Biochemist: The target is a type II toxin-antitoxin system RelE family toxin from Ferroplasma acidiphilum.

Its sequence is: MTFEIVLTNEAENFIKKCDKDIRNRILKSIRRLEDDPEIEKPLTSILTGLWSLRIVDYRAIYQIKNNKLTVVVIKIGHRKNVY

The starting nanobody is: QVQLVESGGGLVQAGGSLRLSCAVSGRTFSIRTMGWFRQAPGKEREFVATINWSRGTTLYADSVKGRFTISRDTAKNMVFLQMNSLKIEDTALYYCAVARSNFLPAFAEGEGIDYWGQGTQVTVSS

Here is the predicted structure of the unmutated complex.
């Protein structure tokens, strides 16, 4: 089962500001969600319904829409200040 | 085990139009994204346009938006690039590329490209 990955404008803008090496690493890691969107554990409490993908020092916050076979990457940031 | 054959390149005057084609053959059932890159002499290869195979969603480089249109024929395993309002700076060797991933932003960065074509030359003259 393969998911389509969609970036919000906020996530896309973050990627555009990264230098090339970091941008490619982030994109490579996000690409893995198309075949395995539940590779990480879901977030809890007030963040219920969201997921966090670990990318070295970065995190991508995303939502899985199973009925549309879609992953929405909402936000990307450094692990210390993305939440 | 996947082969890409580009065609449709040539010499055209500025302001003119050209249509590139890429035929994809071999074990194509896993190909999910197709697109075009170009490389001018002395420059790095750059992204032009890409299309998601099943959904038909597209992504374009800023330099070609509004002038170029990517499309596909899923029955014939072909992808096309309609290039209108051509400029001298569009002169380049144009490559077809395909990927098994459906994630267009990675494709646009050249990440995860599985196969490349040999290229077809587009030359825009004044």
């Amino acid at each position: 089962m393969t998911f389509e990955i969609v970036l919000t404008n906020e996530a896309e803008n973050f990627i555009k500001k990264c230098d090339k090496d970091i941008r490619n690493r982030i994109l490579k890691s996000i690409r893995r969600l198309e075949d395995d969107p539940e590779i990480e554990k879901p977030l809890t409490s007030i963040l219920t319904g969201l997921w966090s993908l670990r990318i070295v020092d970065y995190r991508a916050i995303y939502q899985i829409k199973n009925n549309k076979l879609t992953v929405v990457v909402i936000k990307i940031g450094h692990r210390k200040n993305v939440y | 085990q996947v082969q890409l054959v580009e065609s449709g390149g040539g010499l055209v005057q500025a302001g003119g139009s050209l249509r590139l084609s890429c035929a994809v053959s071999g074990r194509t059932f896993s190909i999910r994204t197709m697109g075009w890159f170009r490389q001018a002499p002395g420059k790095e290869r750059e992204f032009v346009a890409t299309i998601n195979w099943s959904r038909g969603t597209t992504l374009y480089a800023d330099s070609v938006k509004g002038r170029f249109t990517i499309s596909r024929d899923t029955a014939k395993n072909m992808v096309f690039l309609q290039m209108n309002s051509l400029k001298i700076e569009d002169t380049a060797l144009y490559y077809c590329a395909v990927a098994r991933s459906n994630f267009l932003p990675a494709f646009a960065e050249g990440e995860g490209i599985d196969y490349w074509g040999q290229g077809t030359q587009v030359t825009v003259s004044s």

Structural biologist: Every structure and binding effect here is computed rather than measured.

Biochemist: The first step changes S to K at binder position 101, numbering sequentially. This CDR3 serine rests against target R31 and hydrogen-bonds to E34. Would the variant outcompete the starting design?

Structural biologist: No, it is predicted to lose badly, so the start remains our baseline. No reliable bound arrangement emerges. A long, positive lysine probably fits poorly beside target R31, where serine is compact and neutral.

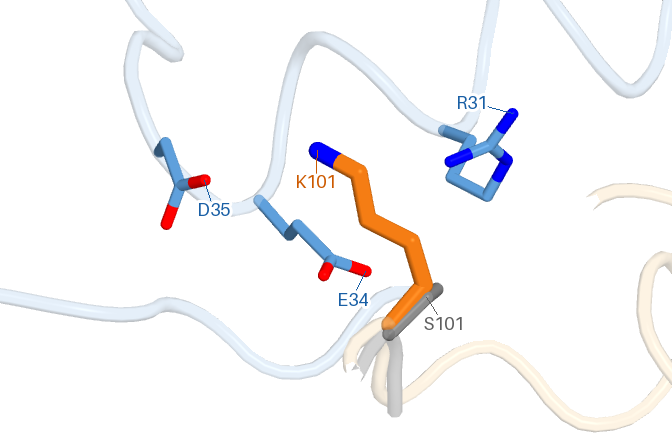
S to K at 101, overlaid on the earlier pose, with the old side chain gray, the new one orange and target R31, E34 and D35 blue. In every panel, a dashed line is a polar contact in that particular model; the text follows the consensus of the predictions, so the two can differ.

Biochemist: Binder G112, in CDR3, only grazes target R31. Does G to L at position 112 undermine what the baseline does well?

Structural biologist: Yes, predicted binding suffers severely, and glycine stays. The variant cannot be placed confidently on the target. Leucine may simply need more room than this spot offers.

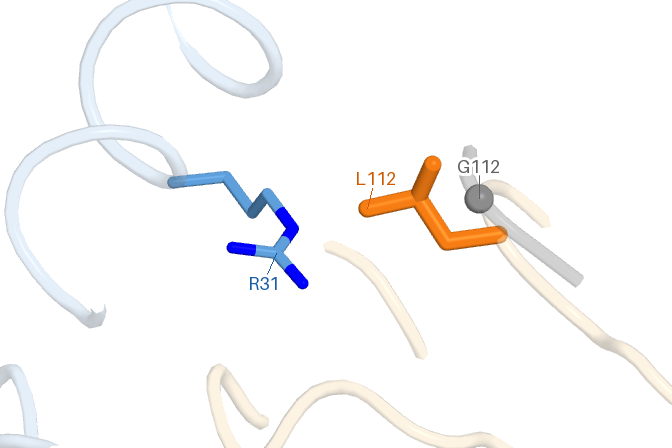
G to L at 112, beside target R31.

Biochemist: Binder P105, in CDR3, lies against target L7. I'm worried P to Y at position 105 might wreck binding. Should I be?

Structural biologist: No, it is expected to enhance binding, and it joins the baseline. Tyrosine keeps target L7 and reaches E12 and L27, so its broad ring probably covers this largely hydrophobic patch better. Elsewhere, binder R55 gains hydrogen bonds to target T70 and the backbone of K68 and L69, while binder E109 loses its packing against target R23.

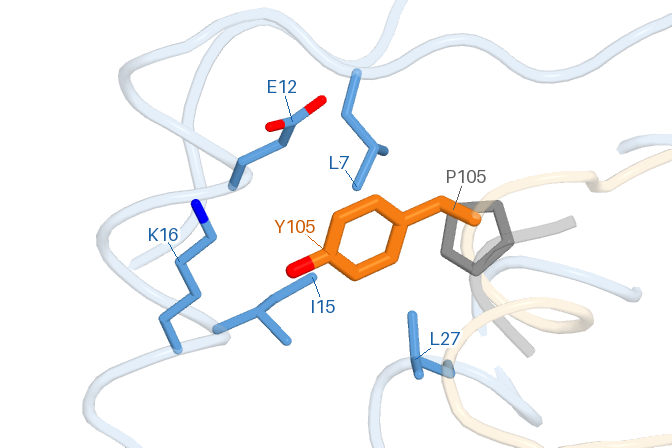
P to Y at 105, among target L7, E12, I15, K16 and L27.

Biochemist: Binder E109, in CDR3, forms a salt bridge with target R23 and touches L27. Excuse the basic question, but what does E to N at position 109 do to affinity?

Structural biologist: It leaves predicted affinity about the same, so the baseline stands. Asparagine hydrogen-bonds to target R23 and still meets L27, suggesting the negative charge is dispensable.

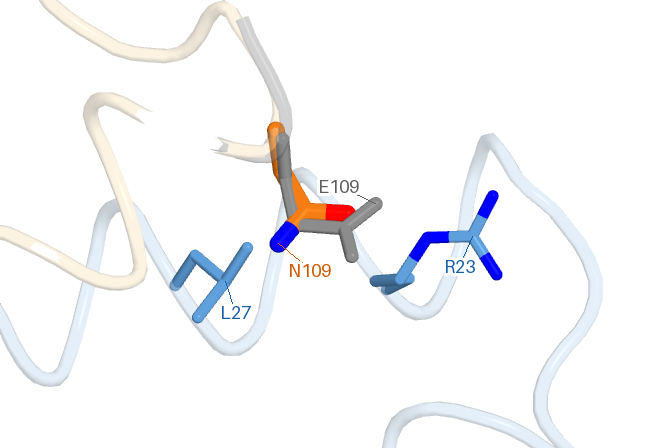
E to N at 109, with target R23 and L27.

Biochemist: In CDR1, binder R32 leans on target T2 and hydrogen-bonds to it. Is binding diminished by R to Q at position 32?

Structural biologist: Yes, computed binding is diminished, and arginine stays. Glutamine makes no lasting target contact, perhaps because it is shorter and uncharged. Other contacts shift, including a new hydrogen bond from binder Y105 to target E12, but apparently fail to compensate.

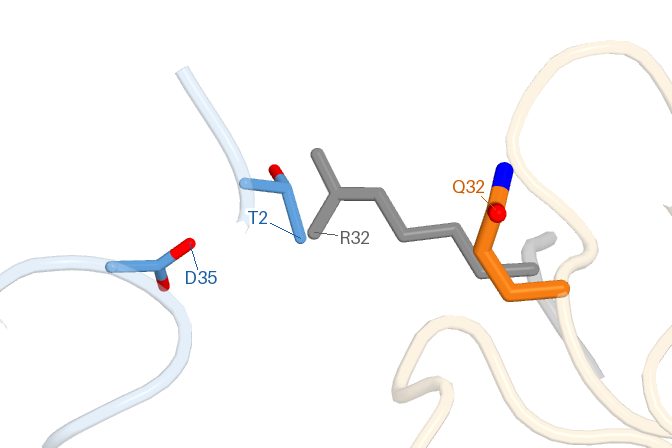
R to Q at 32, near target T2 and D35.

Biochemist: Back to binder E109, with its salt bridge to target R23 and contact with L27. Is the binder improved by E to F at position 109?

Structural biologist: It appears so in the predictions, and F109 is carried forward. The ring lies against target R23 and L27, and binder T57 gains contact with target E4. Covering leucine and the hydrocarbon stretch of arginine is probably worth more than the salt bridge.

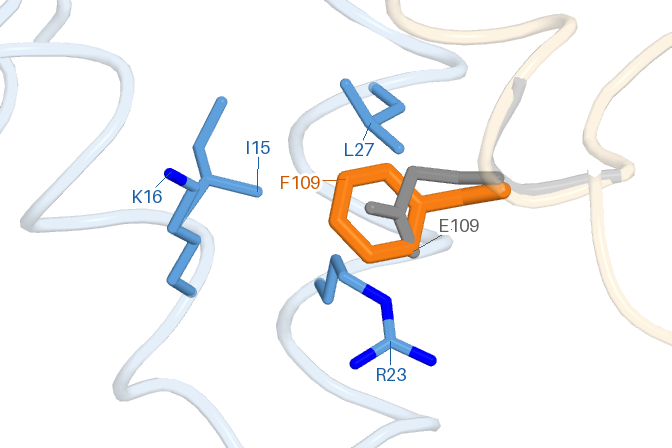
E to F at 109, among target I15, K16, R23 and L27.

Biochemist: Binder E111, in CDR3, touches target L27 and K28 and pairs with the charge of R31. Would a variant with E to W at position 111 outcompete the baseline?

Structural biologist: Plausibly not; they are modelled as evenly matched, so glutamate remains. Tryptophan spreads over target N24, L27, K28 and R31, and that wider coverage may just repay the lost salt bridge.

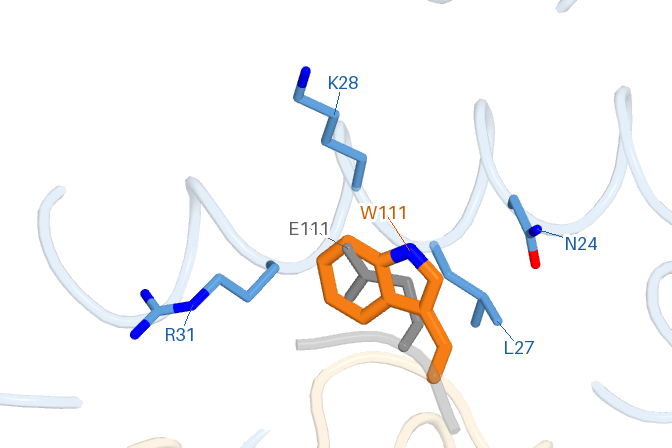
E to W at 111, facing target N24, L27, K28 and R31.

Biochemist: Binder Y105 now contacts target L7, E12 and I15 and hydrogen-bonds to the E12 backbone. Does Y to F at position 105 undermine the baseline?

Structural biologist: No, it is predicted to keep pace, though tyrosine stays. Phenylalanine loses the hydrogen bond but meets the same target residues plus K16 and L27. The ring seems to matter more than the hydroxyl.

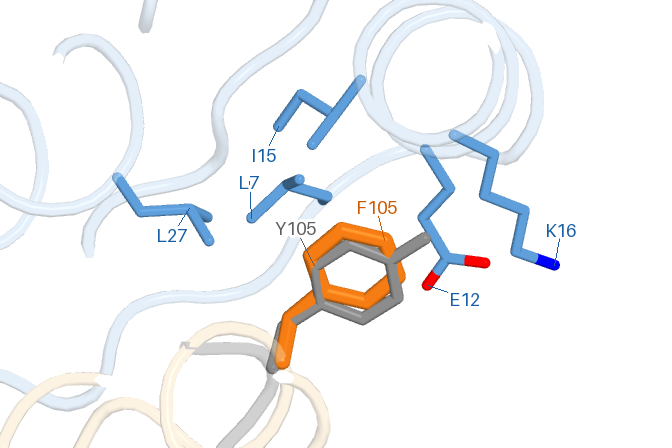
Y to F at 105, with target L7, E12, I15, K16 and L27.

Biochemist: Binder F109 sits against target R23 and L27. Should I worry that F to I at position 109 might wreck binding?

Structural biologist: Binding is predicted to worsen, yes, so phenylalanine is retained. Isoleucine touches the same target residues, so the contacts alone don't explain the loss. A smaller, branched side chain may cover them less well than a flat ring.

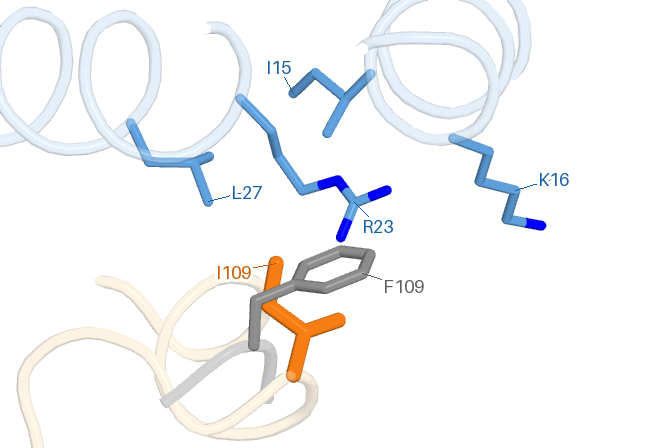
F to I at 109, near target I15, K16, R23 and L27.

Biochemist: Another basic question about that ring on target R23 and L27: what does F to G at position 109 do to affinity?

Structural biologist: It sharply reduces predicted affinity, and the baseline holds. Glycine merely brushes target N24, and binder R55, T57 and E111 also lose contacts. Removing the side chain probably uncovers the patch and loosens the loop.

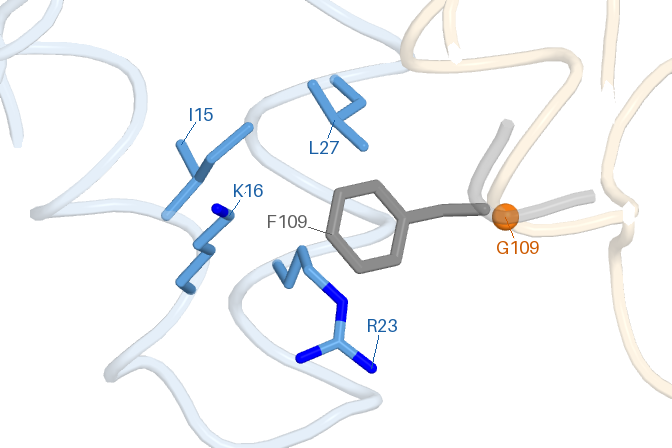
F to G at 109, with target I15, K16, R23 and L27.

Biochemist: Binder G112 still only skims target R31. Is binding diminished by G to A at position 112?

Structural biologist: No, modelled binding is undiminished, but no better, so glycine stays. Alanine's methyl group settles against target R31. Taken with the leucine result, this suggests room for only a small side chain.

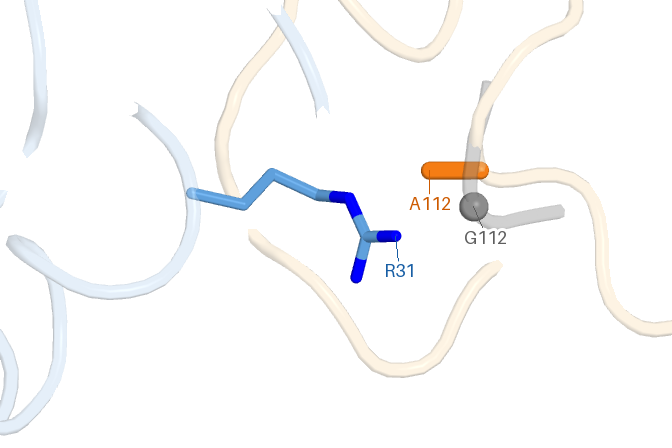
G to A at 112, beside target R31.

Biochemist: Binder S101 still contacts target R31 and hydrogen-bonds to E34. Is the binder improved by S to G at position 101?

Structural biologist: It appears not; predicted binding worsens, and serine is kept. Glycine hardly reaches target E34, and binder R55 loses its hold on target L69, although binder N102 gains a backbone hydrogen bond with target I5. Since lysine also loses, this position likely needs both compactness and a hydrogen-bonding group.

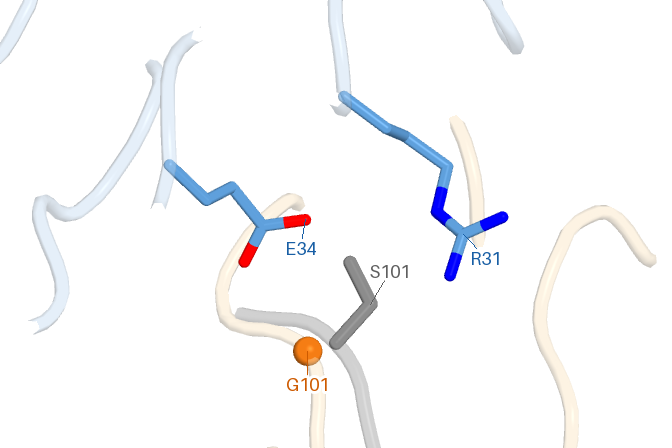
S to G at 101, with target R31 and E34.

Biochemist: Binder L104, in CDR3, has no consistent target contact. Would a variant with L to W at position 104 outcompete the baseline?

Structural biologist: No, it is expected to lose, so leucine remains. Tryptophan makes only glancing contact with target E4 and I5. Binder N102 gains contacts there, but binder R55 loses its hydrogen bonds to the target backbone at K68 and L69. The extra bulk may disturb that neighboring grip.

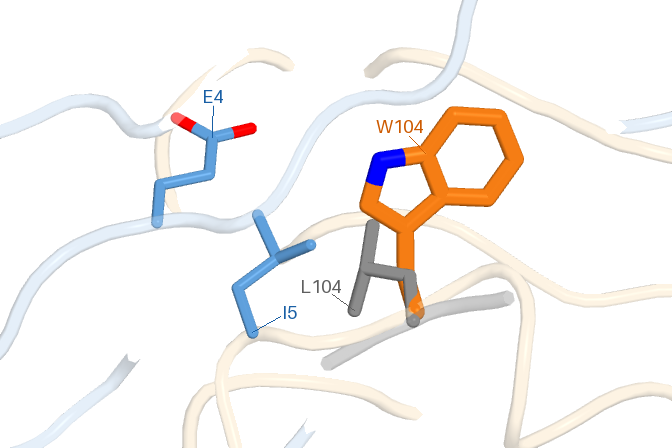
L to W at 104, near target E4 and I5.

Biochemist: Binder T33, in CDR1, also lacks a stable target contact. Does T to A at position 33 undermine what the baseline does well?

Structural biologist: No, it is predicted to build on it, and A33 enters the baseline. Alanine doesn't engage the target either, so the effect looks indirect. Binder R32 gains a salt bridge to target E34, binder N102 nestles against that glutamate, and binder N52 hydrogen-bonds to target E4. A smaller residue may let the surrounding loops settle better.

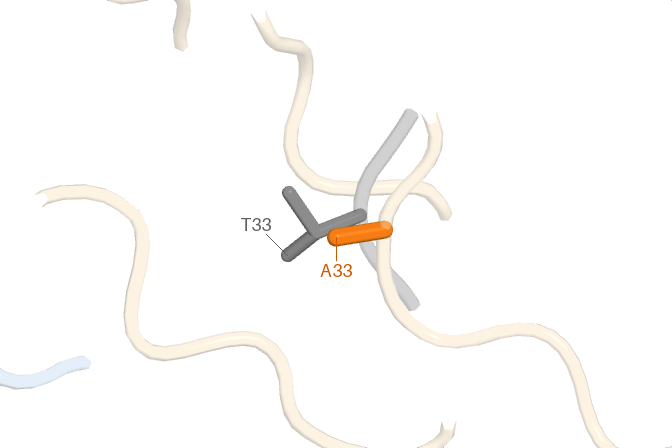
T to A at 33, with no target residue close enough to draw.

Biochemist: Binder E111 retains its contacts with target L27 and K28 and its salt bridge to R31. I'm worried E to Y at position 111 might wreck binding. Should I be?

Structural biologist: No, it seems to leave computed binding alone, and glutamate stays. Like tryptophan, tyrosine covers target N24, L27, K28 and R31, apparently another even trade of charge pairing for surface contact.

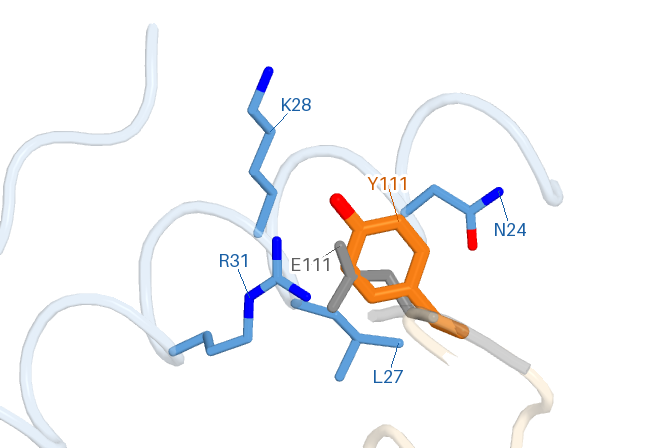
E to Y at 111, facing target N24, L27, K28 and R31.

Biochemist: In CDR2, binder R55 lies against target E4 and L69, forms a salt bridge with E4 and hydrogen-bonds to the backbone of K68 and L69. What does R to E at position 55 do to affinity?

Structural biologist: It reduces predicted affinity, so arginine is kept. Glutamate finds no steady partner, and binder N52 and T57 lose contacts with target E4. That acidic residue probably repels the new side chain, which also cannot donate arginine's hydrogen bonds.

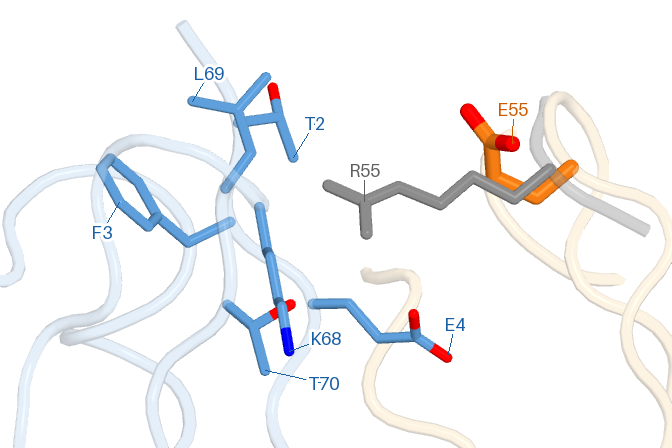
R to E at 55, among target T2, F3, E4, K68, L69 and T70.

Biochemist: Which design comes out best overall?

Structural biologist: The one combining P to Y at position 105, E to F at position 109 and T to A at position 33. It is predicted to bind far better than the start, with a confidently modelled interface.

Its sequence is: QVQLVESGGGLVQAGGSLRLSCAVSGRTFSIRAMGWFRQAPGKEREFVATINWSRGTTLYADSVKGRFTISRDTAKNMVFLQMNSLKIEDTALYYCAVARSNFLYAFAFGEGIDYWGQGTQVTVSS

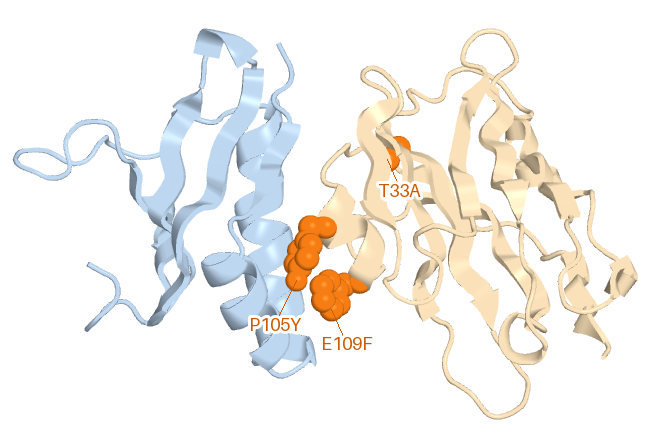
The whole final complex, with the target pale blue, the binder pale orange and the changed side chains as orange spheres.

Biochemist: So what does this target want from a binder?

Structural biologist: The predictions favor aromatic CDR3 side chains over the hydrophobic surface around target L7 and L27: tyrosine or phenylalanine at 105, and phenylalanine at 109. Binder F103 contacts target I5, L7, L27, I30 and R31 and looks central, though no step tests it.

Around that core, they favor polar partners: binder R55 for target E4 and the backbone of K68 and L69, binder R32 for target E34 and D35, and binder S101 for target E34. In the binder, alanine is preferred to threonine at 33, while 111 accepts glutamate, tyrosine or tryptophan about equally.

They argue against leucine's bulk at 112 or tryptophan's at 104, lysine or glycine at 101, trading the ring at 109 for isoleucine or glycine, and giving up the arginines at 32 and 55.